The target was an RNA-binding S4 domain-containing protein from Alphaproteobacteria.

Target sequence: MRIDKLLYFLRFARSRSAASGVIATGTVRRNGERITKTSQAIHAGDILTLPLAGGVRLVEVLALPDRRGSARDAQACYRVLDPHGQSDIAASPEQPLKGTPDP

Starting nanobody sequence: EVQLVESGGGLVQAGGSLRLSCAASGSIISERINRWYRQAPGKQRELVASIYFDDDTFYVDSVKGRFTISRDNAENTLYLQMNSLKPEDTAVYYCWDLDPLTGSESYWGQGTQVTVSS

This is the structural model for those sequences.
Amino acid sequence: MRIDKLLYFLRFARSRSAASGVIATGTVRRNGERITKTSQAIHAGDILTLPLAGGVRLVEVLALPDRRGSARDAQACYRVLDPHGQSDIAASPEQPLKGTPDP
Amino acid sequence: EVQLVESGGGLVQAGGSLRLSCAASGSIISERINRWYRQAPGKQRELVASIYFDDDTFYVDSVKGRFTISRDNAENTLYLQMNSLKPEDTAVYYCWDLDPLTGSESYWGQGTQVTVSS
């Protein structure tokens, strides 16, 4: 699934265009490797490094959504990896990508 | 600098076992996200197993119940125990390491060949 569409469906961006703008800055990573192509394929199991408004987070993709659903639907498709035990923040909905308009 | 060196590959008969090792230096392996990948001839590299900093594990369906990922913190080494091997497990196996604090420091080993004969 394209990363620009995935970030929109997971509610990290309010539009694919907003997601594409952040991807182009080179601040998004897939499995530790910087990505700049908005068409980059993402699969279940991939670990995304995302510059969220609350800070950089590692997000593991658990499933690929087929549409932009509710916040709960989006949250079922990923988990935040937090070695310091801040997983409660990661369970909160809708931390958008840093530097994008509010969703 | 993190370095990863795989070993333990070889030729084994179907139904046999191998244990792969990945010796890490320049990092504390228990604080990382580690994975084994494999690449068969003419195919893309695929995930096999993961172990996380909280010791949670994940396996792809094709290896569940046969393979076990583990770490030895005293030896700073990642392992893949492979049991009940099948010819379709034949591949180059790679270990992989990611710093979960930054998400920007990932490393690959050079790979070790596993060949399973029928």
């Amino acid at each position: 699934m394209r990363i620009d569409k995935l970030l929109y469906f997971l509610r990290f961006a309010r539009s694919r265009s907003a997601a594409s703008g952040v991807i182009a800055t080179g601040t998004v990573r897939r499995n530790g490797e910087r990505i700049t192509k908005t068409s980059q394929a993402i699969h279940a199991g991939d670990i995304l490094t995302l510059p969220l408004a609350g800070g950089v987070r590692l997000v593991e993709v658990l499933a690929l959504p087929d549409r932009r659903g509710s916040a709960r639907d989006a949250q079922a498709c990923y988990r935040v990896l937090d070695p310091h035990g801040q997983s409660d923040i990661a369970a909160s909905p809708e931390q958008p990508l840093k530097g994008t308009p509010d969703p | 600098e993190v370095q990863l060196v795989e070993s333990g590959g070889g030729l084994v008969q179907a139904g046999g076992s191998l244990r792969l090792s990945c010796a890490a230096s320049g990092s504390i392996i228990s604080e990382r996200i580690n994975r084994w990948y494999r690449q068969a001839p003419g195919k893309q590299r695929e995930l096999v197993a993961s172990i996380y900093f909280d010791d949670d594990t994940f396996y792809v369906d094709s290896v569940k119940g046969r393979f076990t990922i583990s770490r030895d913190n005293a030896e700073n080494t990642l392992y893949l125990q492979m049991n009940s091997l099948k010819p379709e497990d034949t591949a180059v196996y790679y270990c992989w390491d990611l710093d979960p604090l930054t998400g920007s420091e990932s490393y690959w080993g050079q790979g070790t060949q596993v060949t399973v004969s029928s």

All complexes described here were modelled, and the binding outcomes drawn from them are predictions rather than measurements.

## Variant 1: Ile33Met

The first substitution, Ile33Met (numbered sequentially along the chain), altered a binder CDR1 residue that rested against Ile47 on a target strand. The variant came out far behind the starting design in the prediction, leaving that design as the baseline. No reliable binding pose emerged, so it can only be inferred that branched isoleucine fitted this site better than the longer, more flexible methionine.

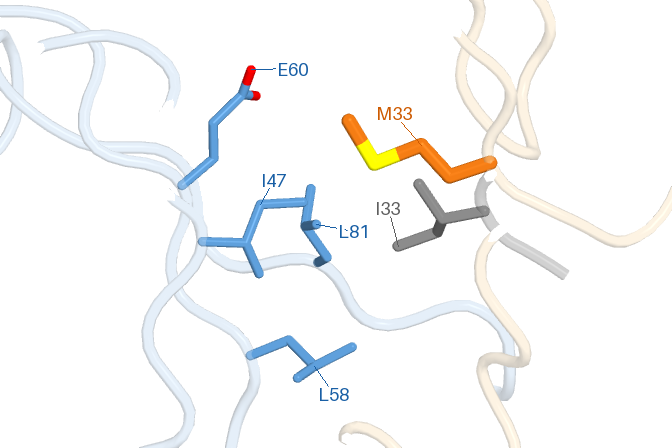
Ile33Met beside target Ile47, Leu58, Glu60 and Leu81, with the old side chain in gray, the new one in orange and target residues in blue. In every panel, a dashed line is a polar contact in that particular model; the discussion ignores those that don't recur across predictions.

## Variant 2: Gly103Tyr

In CDR3, Gly103Tyr added an aromatic ring where the binder's backbone hydrogen-bonded to target Thr49. The prediction placed it behind the baseline. Tyrosine lay against target Thr49, Val56, Arg57 and Leu58 and bonded to the Val56 backbone, but the Thr49 bond disappeared, as did the contact between binder Ser104 and target Arg29. The added packing apparently did not repay these losses.

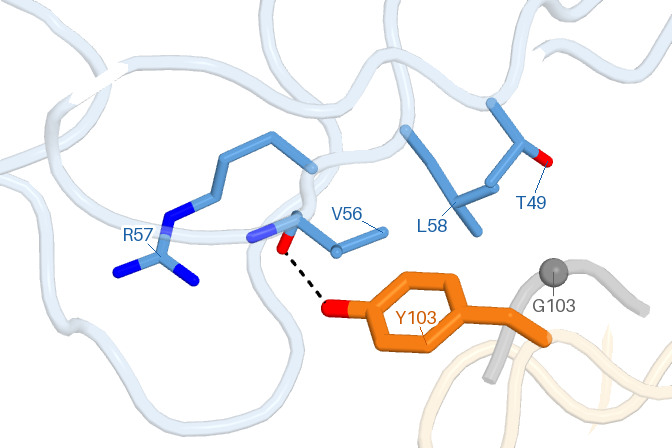
Gly103Tyr with target Thr49, Val56, Arg57 and Leu58.

## Variant 3: Phe58Arg

Phe58Arg replaced a binder CDR2 residue that had no consistent contact with the target. This variant came out ahead in the prediction and became the baseline. The arginine sat near target Arg79, a pairing of like charges that does not explain the gain. A new hydrogen bond from binder Ser106 to the backbone of target Asn31 may have contributed.

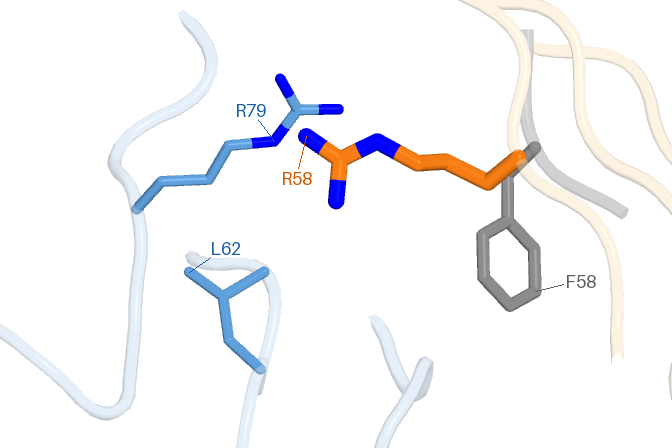
Phe58Arg with target Leu62 and Arg79.

## Variant 4: Arg35Ile and Phe53Arg

Arg35Ile removed a CDR1 side chain that bonded to the target's Gly45 backbone, touched Ile47 and formed a salt bridge with Glu60. Phe53Arg, in CDR2, replaced a ring lying on target Leu81, Asp82 and Pro83. Together they fell far behind in the prediction, and the binder could not be placed with confidence. Losing either the polar anchor or the aromatic packing could have been responsible.

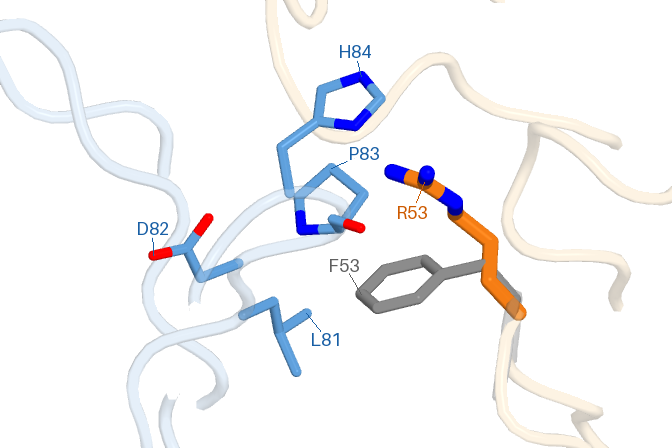
Phe53Arg with target Leu81, Asp82, Pro83 and His84, the variant superimposed on the earlier design's pose.

## Variant 5: Gly103Lys

Gly103Lys put a long, flexible side chain on the CDR3 residue whose backbone bonded to target Thr49. It came out level with the baseline in the prediction and was not retained. Lysine preserved that bond and reached target Val56, Arg57 and Leu58, while binder Leu98 moved from target Ile47 to Leu58. Set beside the tyrosine result, this suggested that the backbone bond mattered more than extra packing.

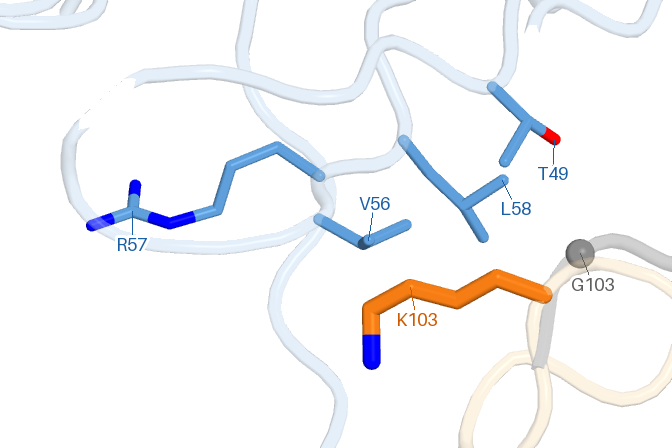
Gly103Lys alongside target Thr49, Val56, Arg57 and Leu58.

## Variant 6: Ile33Tyr and Ser104Thr

Ile33Tyr enlarged the CDR1 residue on target Ile47, and Ser104Thr added a methyl group to the CDR3 residue on target Arg29. In the prediction, the pair trailed the baseline by a wide margin. Thr104 still touched Arg29, but Tyr33 met target Leu58 and Leu81 instead of Ile47. Binder Phe53 lost target Leu81 and Asp82, and binder Leu101 lost His84. The bulky tyrosine may have disturbed its neighbours, although its effect was not isolated.

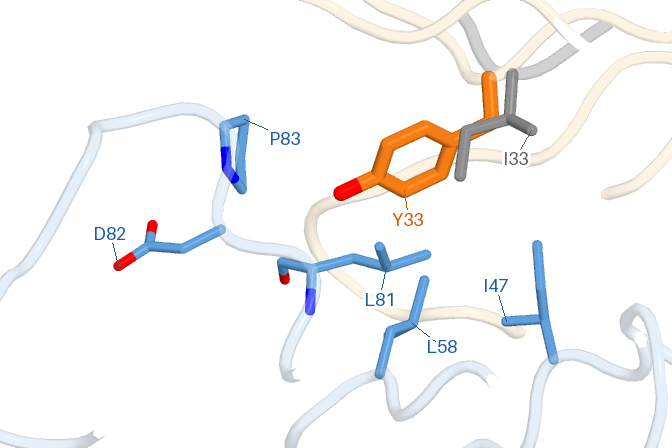
Ile33Tyr with target Ile47, Leu58, Leu81, Asp82 and Pro83.

## Variant 7: Gly103Leu and Ser106Asp

Gly103Leu and Ser106Asp changed two CDR3 residues that hydrogen-bonded to target Thr49 and the Asn31 backbone, respectively. The variant came out far behind in the prediction. Leu103 touched target Arg29 and directed its backbone bond there, while binder Ser104 lost that contact. Asp106 lay against Asn31 and bonded to it backbone to backbone. The loop seemed to have rearranged at the cost of the Thr49 bond, and either substitution could have caused this.

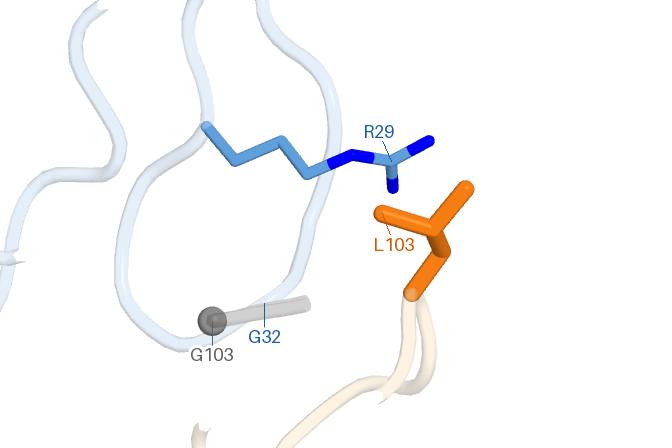
Gly103Leu with target Arg29 and Gly32, the old binder superimposed on the new pose.

## Variant 8: Ile33Arg

Ile33Arg introduced a positive charge at the CDR1 contact with target Ile47. The prediction put this variant far behind the baseline, and it yielded no dependable pose. Burying a charge against a hydrocarbon side chain is generally costly. Since variants carrying methionine or tyrosine here had also fared poorly, the site probably required a compact shape as well as hydrophobicity.

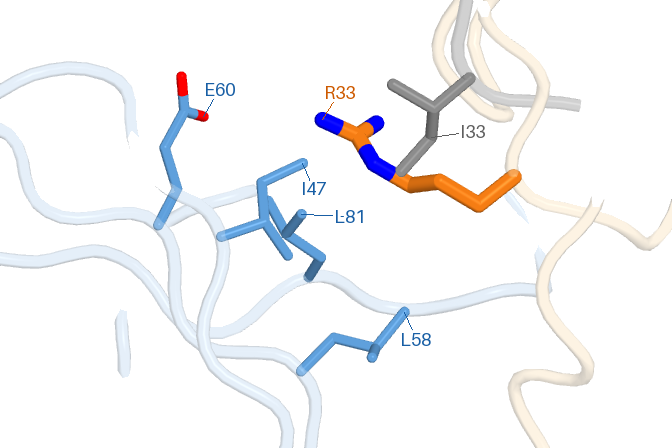
Ile33Arg with target Ile47, Leu58, Glu60 and Leu81.

## Variant 9: Ser106Thr

Ser106Thr modified the CDR3 serine that bonded to the backbone of target Asn31. The predicted outcome was essentially unchanged, and serine was kept. Threonine gave up the bond and rested on target Gly32, while the salt bridge to target Glu60 passed from binder Arg35 to Arg58. The Ser106 bond therefore appeared replaceable.

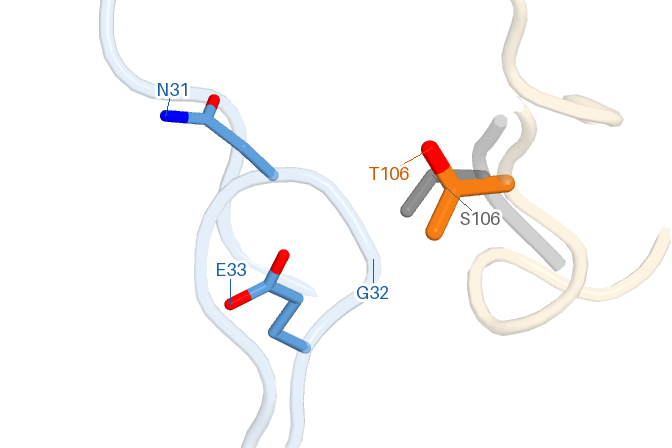
Ser106Thr beside target Asn31, Gly32 and Glu33.

## Variant 10: Phe53Tyr

Phe53Tyr added a hydroxyl to the CDR2 ring covering target Leu81, Asp82 and Pro83. It drew level in the prediction and was not carried forward. Tyrosine kept those contacts and bonded to the Asp82 backbone. Elsewhere, binder Tyr52 lost target Leu81, and target Glu60 again switched from binder Arg35 to Arg58. The new bond may only have offset the cost of taking the hydroxyl out of water.

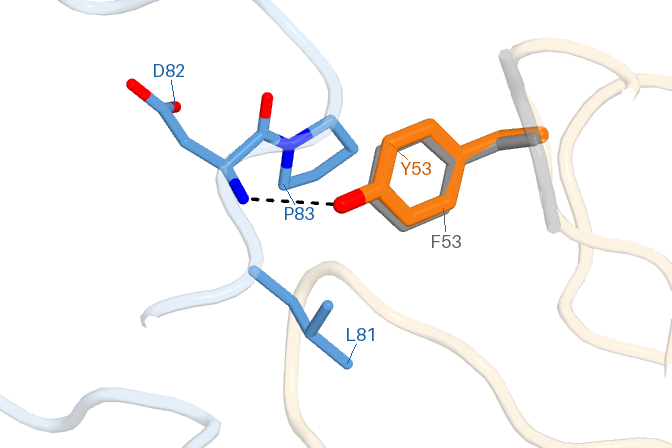
Phe53Tyr with target Leu81, Asp82 and Pro83.

## Variant 11: Phe53Trp

Phe53Trp placed a larger ring system at the same contact with target Leu81, Asp82 and Pro83. The variant moved ahead in the prediction and became the baseline, carrying Arg58 with it. Tryptophan touched the same residues, although binder Tyr52 lost its contact with Leu81. Its broader face probably covered the leucine and proline more fully than phenylalanine or tyrosine could.

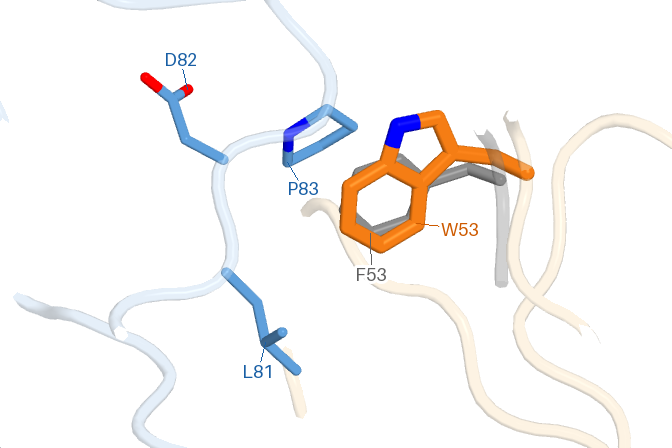
Phe53Trp alongside target Leu81, Asp82 and Pro83.

## Variant 12: Asp56Glu and Leu101Tyr

Asp56Glu lengthened the CDR2 acid that formed a salt bridge with target Arg79, while Leu101Tyr replaced a CDR3 residue touching target Pro83 and His84. The pair came out ahead in the prediction, and both substitutions entered the baseline. Each new residue kept its predecessor's partners. Glutamate may have reached the arginine more easily, and tyrosine may have better matched the proline and histidine rings, but their contributions could not be separated.

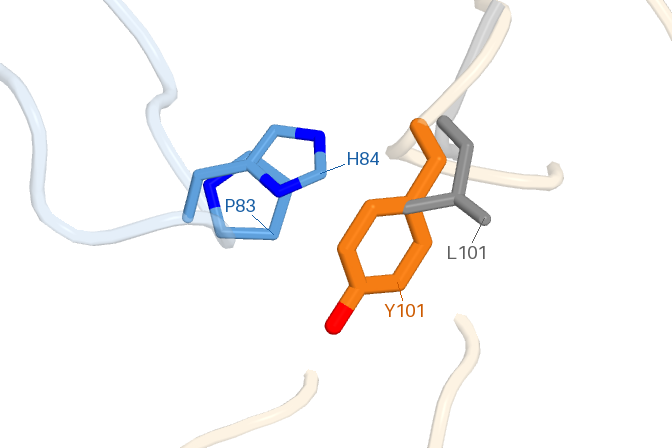
Leu101Tyr with target Pro83 and His84.

## Variant 13: Trp53Phe and Leu98Phe

Trp53Phe restored the smaller ring over target Leu81, Asp82 and Pro83, and Leu98Phe enlarged a CDR3 residue on target Ile47. The prediction showed little difference, so the baseline stood. Phe53 kept the same partners, and Phe98 spread across target Asn31, Gly32, Ile47 and Leu58. Binder Tyr101 gained a bond to the Pro83 backbone, while framework Trp108 lost one to target Glu33. Wider packing by Phe98 may have compensated for the missing tryptophan, though it was never tested alone.

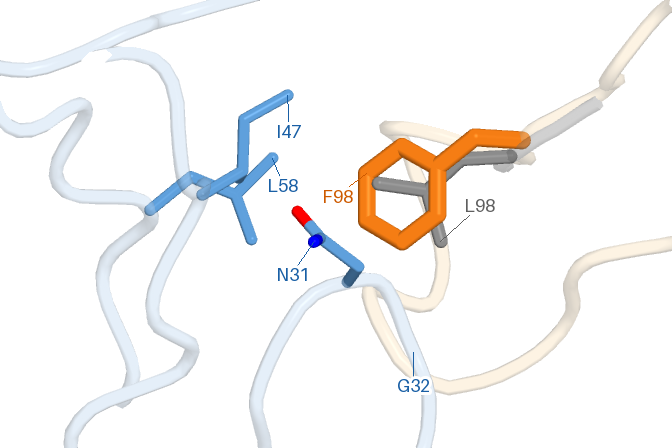
Leu98Phe with target Asn31, Gly32, Ile47 and Leu58.

## Variant 14: Gly103Pro

Gly103Pro constrained the CDR3 backbone where it bonded to target Thr49. This variant fell behind the baseline in the prediction. The backbone bond moved to target Arg29, binder Ser104 lost its contact there, and binder Thr102 met target Val56. Proline lacks an amide hydrogen and restricts backbone angles, and either property could have prevented the original bond.

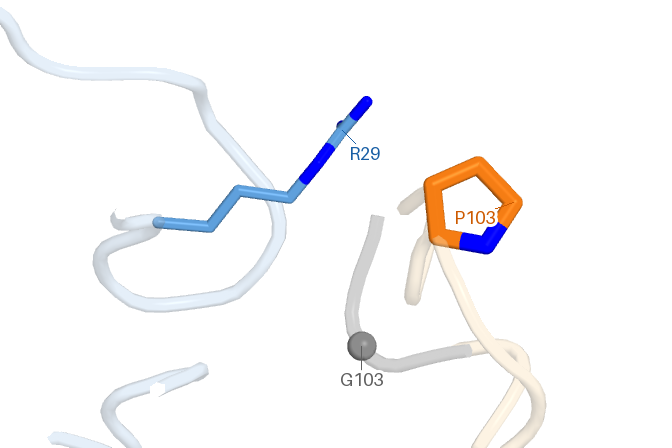
Gly103Pro with target Arg29, the old binder superimposed on the new pose.

## Variant 15: Leu98Met and Gly103Pro

Leu98Met, at the CDR3 contact with target Ile47, was combined with Gly103Pro, at the backbone bond to target Thr49. The combination came out behind in the prediction. Met98 touched target Asn31, Ile47 and Leu58, while Pro103 rested on Thr49 and Leu58 without the hydrogen bond. Once more, broader packing seemed unable to replace that bond.

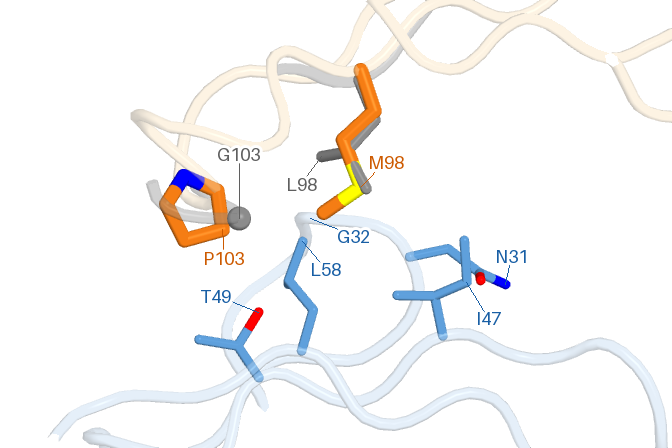
Leu98Met and Gly103Pro with target Asn31, Gly32, Ile47, Thr49 and Leu58.

## Variant 16: Ser104Ala

Ser104Ala removed the hydroxyl from the CDR3 residue lying against target Arg29. The variant was on a par with the baseline in the prediction and was not adopted. Alanine maintained the contact, suggesting that the hydroxyl contributed little.

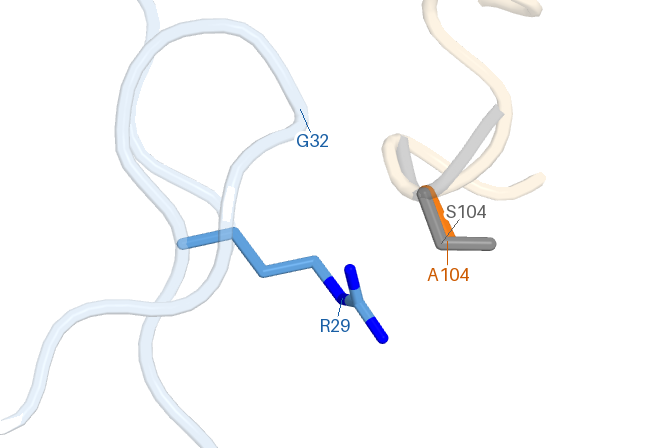
Ser104Ala beside target Arg29 and Gly32.

## Variant 17: Trp96Leu

Trp96Leu shrank the CDR3 side chain that leaned on target Asn31. It came out far behind in the prediction. Leucine made no lasting contact, and the binder shifted, so that its Ile33 and Arg35 both left target Ile47 and its Trp53 left Asp82. New contacts formed with target Gly45, Arg79 and Asn31. The large ring had probably helped to set the orientation of the whole binder.

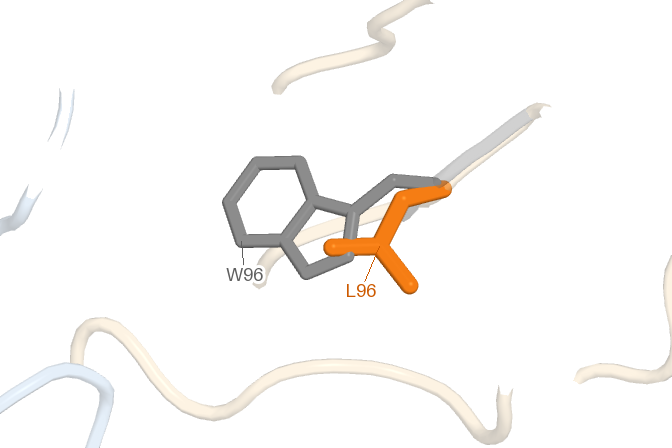
Trp96Leu with the old binder superimposed on the new pose and no target residue near enough to be drawn.

## The resulting design and the target's preferences

The best design was variant 12, which carried Phe53Trp, Asp56Glu, Phe58Arg and Leu101Tyr. It came out far ahead of the starting nanobody in the prediction, with a confidently modelled interface.

Final sequence: EVQLVESGGGLVQAGGSLRLSCAASGSIISERINRWYRQAPGKQRELVASIYWDDETRYVDSVKGRFTISRDNAENTLYLQMNSLKPEDTAVYYCWDLDPYTGSESYWGQGTQVTVSS

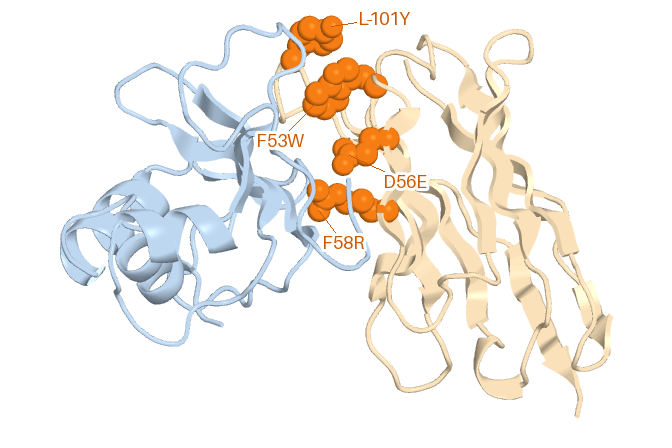
The final complex, with the target in pale blue, the binder in pale orange and side chains that differ from the start as orange spheres.

The predictions favored a binder that held target Ile47 with compact, hydrophobic Ile33, flanked by Arg35 and a nonpolar residue at position 98, with bulky Trp96 against target Asn31. Along the target stretch from Leu81 to His84, they preferred tryptophan at binder position 53. Tyrosine at 101 was favored jointly with glutamate at 56, the acid facing target Arg79. Arginine was preferred to phenylalanine at 58, for reasons the contacts left unclear.

Binder position 103 appeared to need a backbone able to bond to target Thr49, as glycine and lysine allowed, whereas positions 104 and 106 tolerated alanine and threonine, respectively. The predictions disfavored longer or bulkier residues at 33, shrinking Trp96 to leucine, replacing Arg35 and the ring at 53 together, and trading the Thr49 bond for more side-chain packing.